A tyrosine at the end of a helix is the landmark of this site on a transposase from Erysipelotrichaceae. A nanobody lays its CDR3 loop against the ring, while CDR2 meets the end of another helix and framework residues face charged side chains between the two.

The target sequence is: MGKRKLYKADLIEMNERRKEGATLRELSKAYGVRKEIVKYHLRLMDLHGYAILRESNNRKYPKEIKEQAVKEVLEEKHSIGRTALKYGLPSKSMLSRWIVNYEENDGNLIEKRRGRPRKQIENTAEKGHKKIP

The starting nanobody is: QVQLVESGGGMVQPGGSLRLSCAASGFTFSINLMSWVRRAPGKGPEWVSDIPVNESVTYYADSVKGRFTISRDNAKNTLYLQMNSLKPEDTALYYCVKIEITDGGPQFSWGQGTQVTVSS

The predicted pose of the binder on its target:
Amino acid sequence: MGKRKLYKADLIEMNERRKEGATLRELSKAYGVRKEIVKYHLRLMDLHGYAILRESNNRKYPKEIKEQAVKEVLEEKHSIGRTALKYGLPSKSMLSRWIVNYEENDGNLIEKRRGRPRKQIENTAEKGHKKIP
Amino acid sequence: QVQLVESGGGMVQPGGSLRLSCAASGFTFSINLMSWVRRAPGKGPEWVSDIPVNESVTYYADSVKGRFTISRDNAKNTLYLQMNSLKPEDTALYYCVKIEITDGGPQFSWGQGTQVTVSS
Repeated sequence: MGKRKLYKADLIEMNERRKEGATLRELSKAYGVRKEIVKYHLRLMDLHGYAILRESNNRKYPKEIKEQAVKEVLEEKHSIGRTALKYGLPSKSMLSRWIVNYEENDGNLIEKRRGRPRKQIENTAEKGHKKIP
Repeated sequence: QVQLVESGGGMVQPGGSLRLSCAASGFTFSINLMSWVRRAPGKGPEWVSDIPVNESVTYYADSVKGRFTISRDNAKNTLYLQMNSLKPEDTALYYCVKIEITDGGPQFSWGQGTQVTVSS
């Protein structure tokens, strides 16, 4: 059983148990996911309510929405974590990937100077979520 | 059909207070994340405060922490921003914003804005 899939019912139950005093550690163990994943989902439900759990797993993110989120981080200096939560993204890693892709494209277009950033796959492969917020 | 109408702006001296209101209609207010955003002259938008659907955790930009308080009255479909100890740098157009997550991604609905001017 590698990574456990969290269904809507699991997320609702997780939130109700947190309200009753369950800790992140207890929830992490109960649902077989890391504490940071538990924390992120709980915060998503705090911000957006259970509407975030509608059957919209194939949620689309038009280019302009992705660019808007990336600019909030890069230009307005907002945290990746808060921005990902505000935009209702399933993970911080999704926004981190958008930022990397944006910088690689921008670097290619502006690149009269030395070097462009390499892909930051190491952060993503290392679960990067702990270092990004 | 979504309507967000801000009010309560005006001119105030440094150190003064204002309370902004946002009357919301055309949607189910109680189940939406609501925000205040301001745009100062010559600057980009600054997300001042968020109030979640679950009121357990509110957010404030560092520039306003301890001075501003966001609240909502779901029975009156109204969002509030209490602004105390106002400074000249708080001068801006203040917008009420509704944030909804849809299958097409996040959707932002903006009001017209209400002007706050802090000046001696």

All structures and outcomes described here are computed, and none has been measured. Numbering runs sequentially along each chain rather than by an antibody scheme. Each mutant is built from and compared with the reference, the best design so far, which at first is the starting nanobody.

With G105E/F108M, predicted affinity decreases sharply. In the reference CDR3, Gly105 forms a backbone hydrogen bond with target Lys60, and Phe108 rests against target Tyr87. The mutant cannot be placed reliably on the target. Lost glycine flexibility, a lost aromatic ring or both could be responsible.

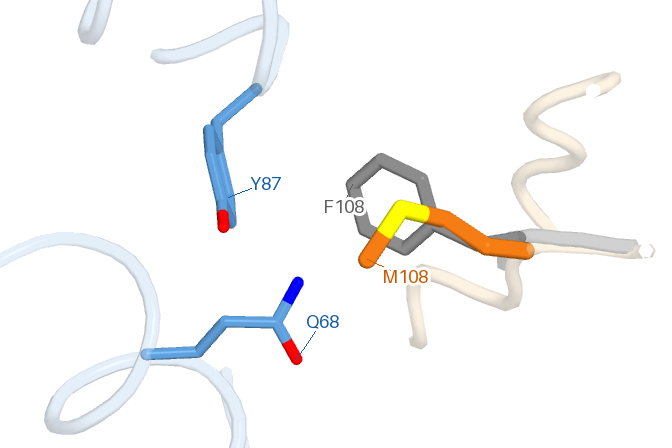
F108M is overlaid on the reference pose near target Gln68 and Tyr87, with the old side chain gray, the new one orange and target residues blue. Each close-up shows one of several predicted models, with close polar atoms joined by dashes; the description keeps to bonds found in a majority of the models.

T102D/G105K also brings a large decrease in predicted affinity. The original residues hold CDR3 through backbone hydrogen bonds, Thr102 to target Arg59 and Gly105 to target Lys60. No dependable pose remains, perhaps because the new side chains disfavor the loop shape those bonds require.

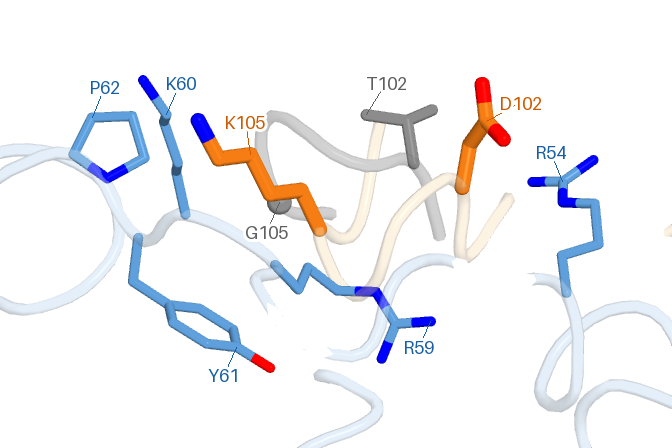
G105K and T102D are overlaid on the reference pose beside target Arg54, Arg59, Lys60, Tyr61 and Pro62.

F108L alone decreases predicted affinity steeply. The contact between binder Phe108 and target Tyr87 gives way to an uncertain binding mode. Leucine is still hydrophobic, so the size or flat face of the ring appears to matter.

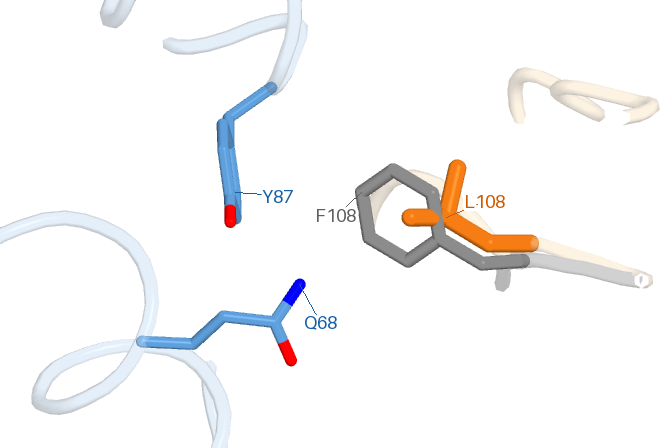
F108L is superimposed on the reference pose beside target Gln68 and Tyr87.

For Y59L, predicted affinity decreases, though less severely. Tyr59 in CDR2 lies against target Arg82, whereas the mutant has no well-defined pose. An aromatic ring offers a broad surface to arginine's planar, charged group, which a branched leucine probably cannot match.

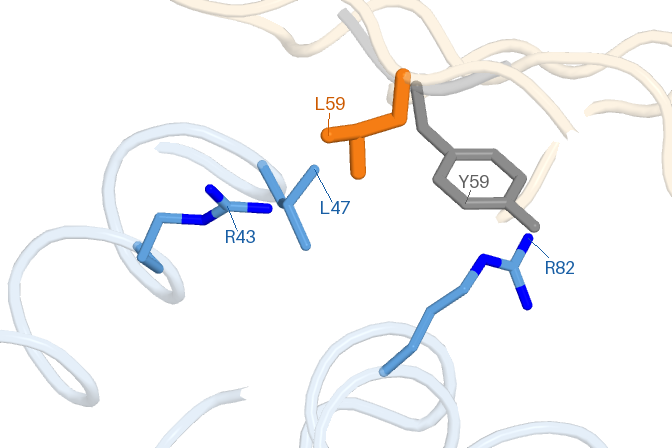
Y59L is shown with target Arg43, Leu47 and Arg82.

With I31E/D103R, predicted affinity increases. Ile31 in CDR1 only grazes target His48, and Glu31 makes no lasting contact. In CDR3, Arg103 keeps the backbone hydrogen bond that Asp103 makes with target Lys60. These contacts do not explain the gain, and neither mutation can be credited alone. Both are carried forward in the new reference.

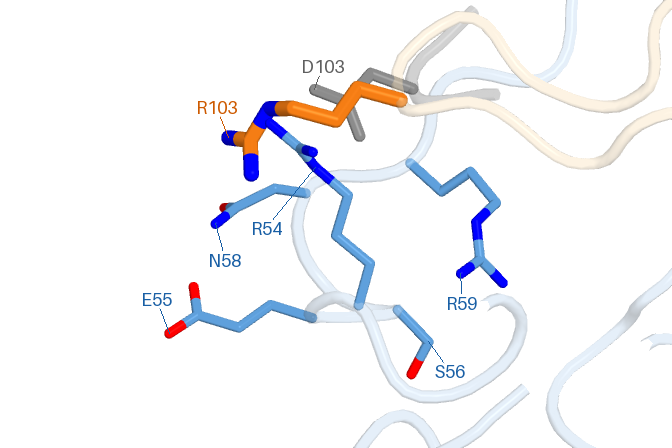
D103R is shown near target Arg54, Glu55, Ser56, Asn58 and Arg59.

P52G produces a large increase in predicted affinity. Pro52 in CDR2 presses against target Leu47, while Gly52 only brushes that residue and its neighbor Asp46. Binder Val57, however, gains a contact with target Asp46. Removing the rigid proline ring plausibly lets the loop settle around the helix end, so that a position contributes by making room. This mutant becomes the reference.

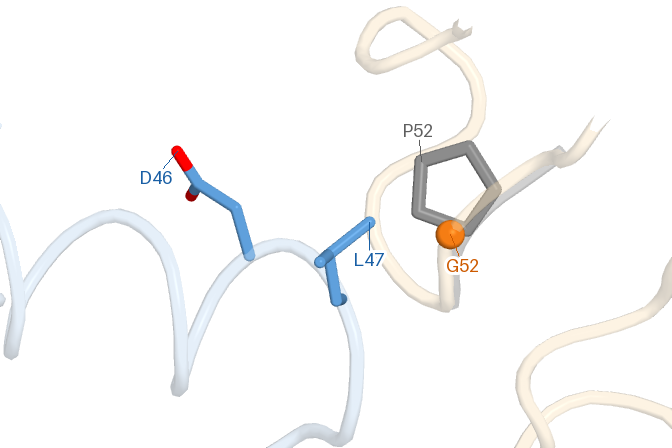
P52G is shown beside target Asp46 and Leu47.

Predicted affinity decreases greatly with G52W/F108M. In the new reference, Gly52 sits at the edge of target Asp46 and Leu47, and Phe108 lies against target Ile65, Gln68 and Tyr87. The mutant finds no convincing placement. Tryptophan may crowd CDR2, while methionine may cover the CDR3 patch poorly.

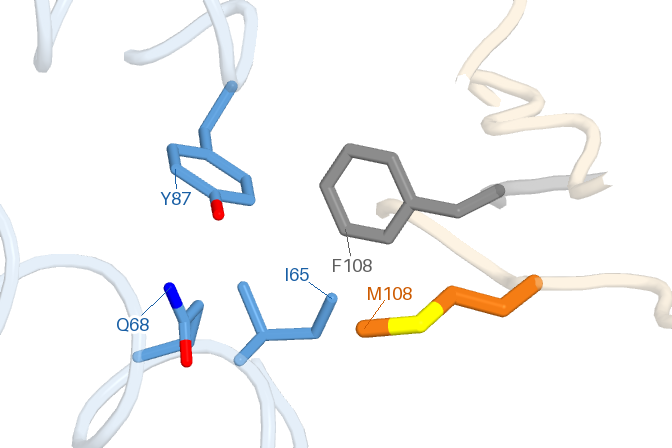
F108M is shown with target Ile65, Gln68 and Tyr87.

G52Y/P106D likewise decreases predicted affinity sharply. Besides adding bulk near target Leu47, it replaces the CDR3 proline that nestles among target Tyr61, Ile65 and Tyr87, and the pose becomes uncertain. Burying a carboxylate in that largely nonpolar patch is likely costly, although either mutation could account for the loss.

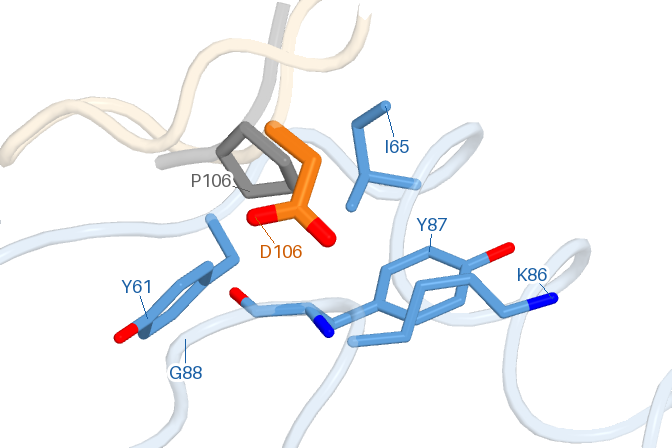
P106D is overlaid on the reference pose among target Tyr61, Ile65, Lys86, Tyr87 and Gly88.

The G52E/T102R mutant shows a large decrease in predicted affinity. Both original residues make only glancing contacts, Gly52 with target Asp46 and Leu47, and Thr102 with target Glu55 and Arg59, yet no reliable pose survives their replacement. Each new side chain could meet a like charge on the target, glutamate at Asp46 and arginine at Arg59.

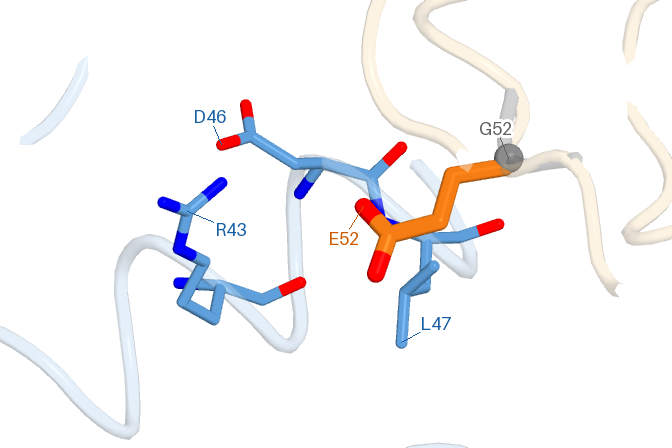
G52E is superimposed on the reference pose near target Arg43, Asp46 and Leu47.

With L33R, predicted affinity decreases steeply. Leu33 in CDR1 fits against target Leu47, His48 and Lys86, and the arginine mutant has no settled binding mode. A longer, positively charged side chain probably suits neither the hydrophobic leucine nor the lysine it would face.

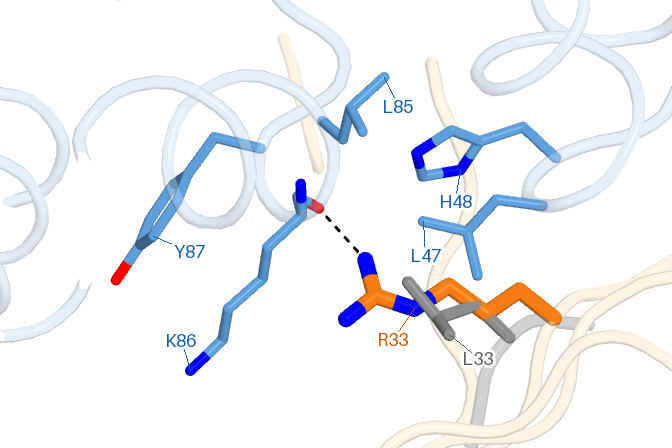
L33R is shown with target Leu47, His48, Leu85, Lys86 and Tyr87.

A large decrease in predicted affinity also follows L33P/P106Q. The mutations disturb both the leucine next to target His48 and the proline next to target Tyr61 and Tyr87, leaving the complex poorly defined. Proline could distort CDR1, and glutamine could be too polar and flexible for CDR3, but their effects cannot be separated.

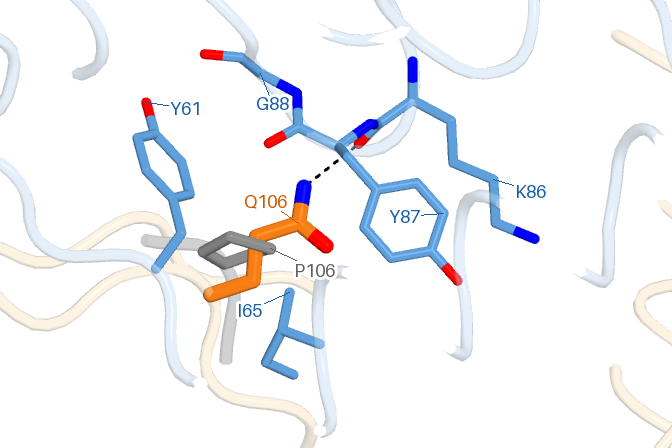
P106Q is shown among target Tyr61, Ile65, Lys86, Tyr87 and Gly88.

G52E/Y59F decreases predicted affinity strongly. In the reference, Tyr59 contacts target Leu47 and Arg82, and Gly52 skims target Asp46; the mutant cannot be positioned with confidence. Phenylalanine keeps the ring, so glutamate near an aspartate is the likelier cause, though a role for the tyrosine hydroxyl is not excluded.

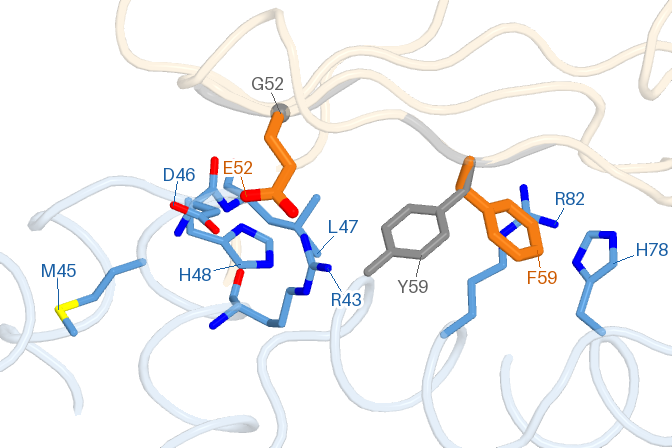
Y59F and G52E are overlaid on the reference pose near target residues including Asp46, Leu47, His78 and Arg82.

For T102K/P106M, predicted affinity again decreases sharply. Binder Thr102 lightly touches target Glu55 and Arg59, while Pro106 sits against the target's Tyr61, Ile65 and Tyr87. No trustworthy pose emerges. Methionine is nonpolar but may lack the compact shape of proline, and the added lysine may contribute to the loss.

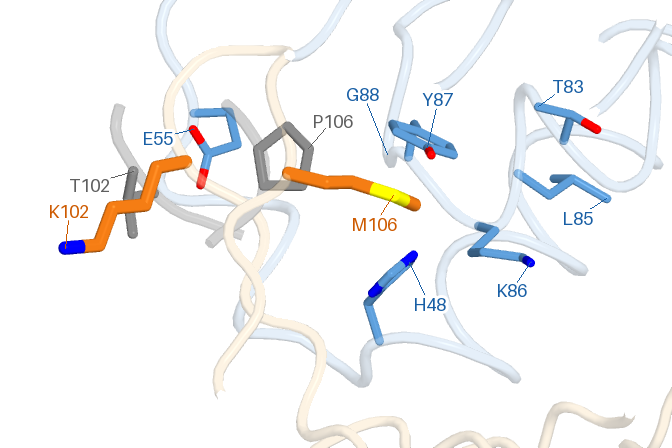
P106M and T102K are overlaid on the reference pose near target residues including His48, Glu55, Lys86 and Tyr87.

F108N causes a large decrease in predicted affinity. Where Phe108 covers target Ile65, Gln68 and Tyr87, the small, polar asparagine holds no consistent contact. The nanobody also shifts: its Leu33 loses target His48 and Lys86, and its framework Trp47 loses its packing against target Glu72. The ring therefore seems to help position the whole binder.

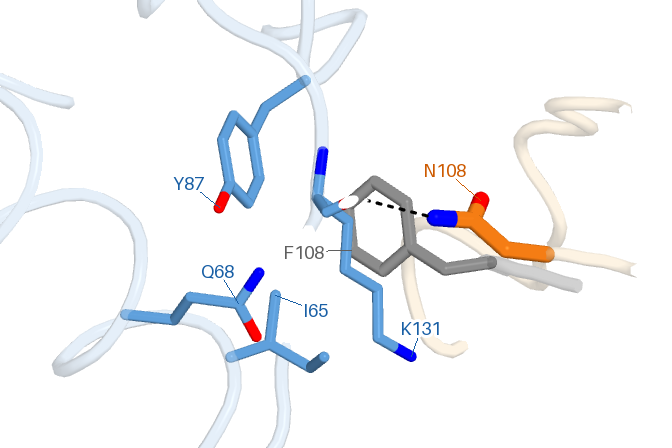
F108N is shown with target Ile65, Gln68, Tyr87 and Lys131.

With G104T/P106L, predicted affinity decreases greatly. Binder Gly104 only just reaches target Lys60 and Pro62, while Pro106 occupies the patch around target Tyr87. The mutant's placement is unresolved. Glycine and proline often shape tight turns, so either replacement could alter the path of CDR3.

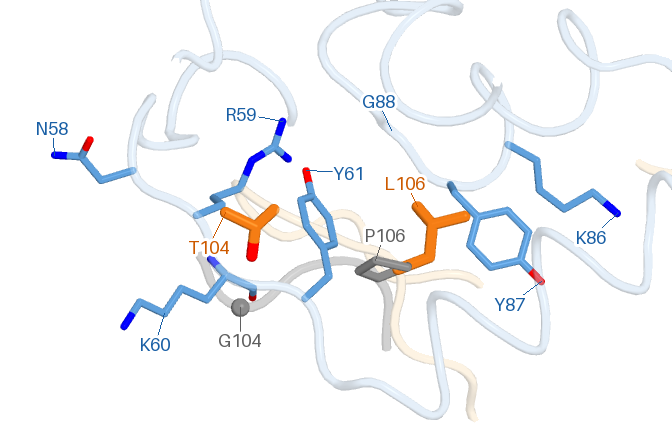
P106L and G104T are superimposed on the reference pose near target residues including Arg59, Lys60, Tyr61 and Tyr87.

The best design of the series carries I31E/P52G/D103R. Its modelled interface is confident, and its predicted affinity is far higher than that of the starting nanobody.

Its sequence is: QVQLVESGGGMVQPGGSLRLSCAASGFTFSENLMSWVRRAPGKGPEWVSDIGVNESVTYYADSVKGRFTISRDNAKNTLYLQMNSLKPEDTALYYCVKIEITRGGPQFSWGQGTQVTVSS

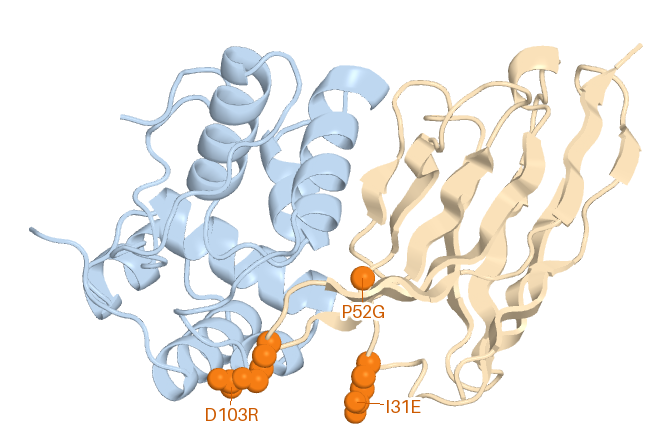
The whole final complex shows the target in pale blue and the binder in pale orange, with side chains that differ from the start as orange spheres.

Against this target, the predictions favor a CDR3 that covers the patch around target Ile65 and Tyr87 with an aromatic ring at position 108, where neither leucine nor asparagine serves. Binder Pro106 shares that patch and, with Gly104 and Gly105, appears worth keeping, although all three are changed only in double mutants. Near target Leu47, the favored binder has leucine rather than arginine at 33, tyrosine rather than leucine at 59, and glycine at 52, which seems to let Val57 reach the surface. Glu31 and Arg103 are favored as a pair, for reasons the contacts leave open.

Other modelled contacts are untested by mutation. Binder Val53 and Asn54 hydrogen-bond to the target backbone around Asp46, and binder Asp50 forms salt bridges with target Arg82 and Lys86. The binder's Trp47, Ile99 and Ile101 add further packing. The predictions argue against removing the aromatic rings at 59 and 108 or putting a positive charge at 33, and, less directly, against bulk or charge at 52 and replacing the glycines and proline of CDR3.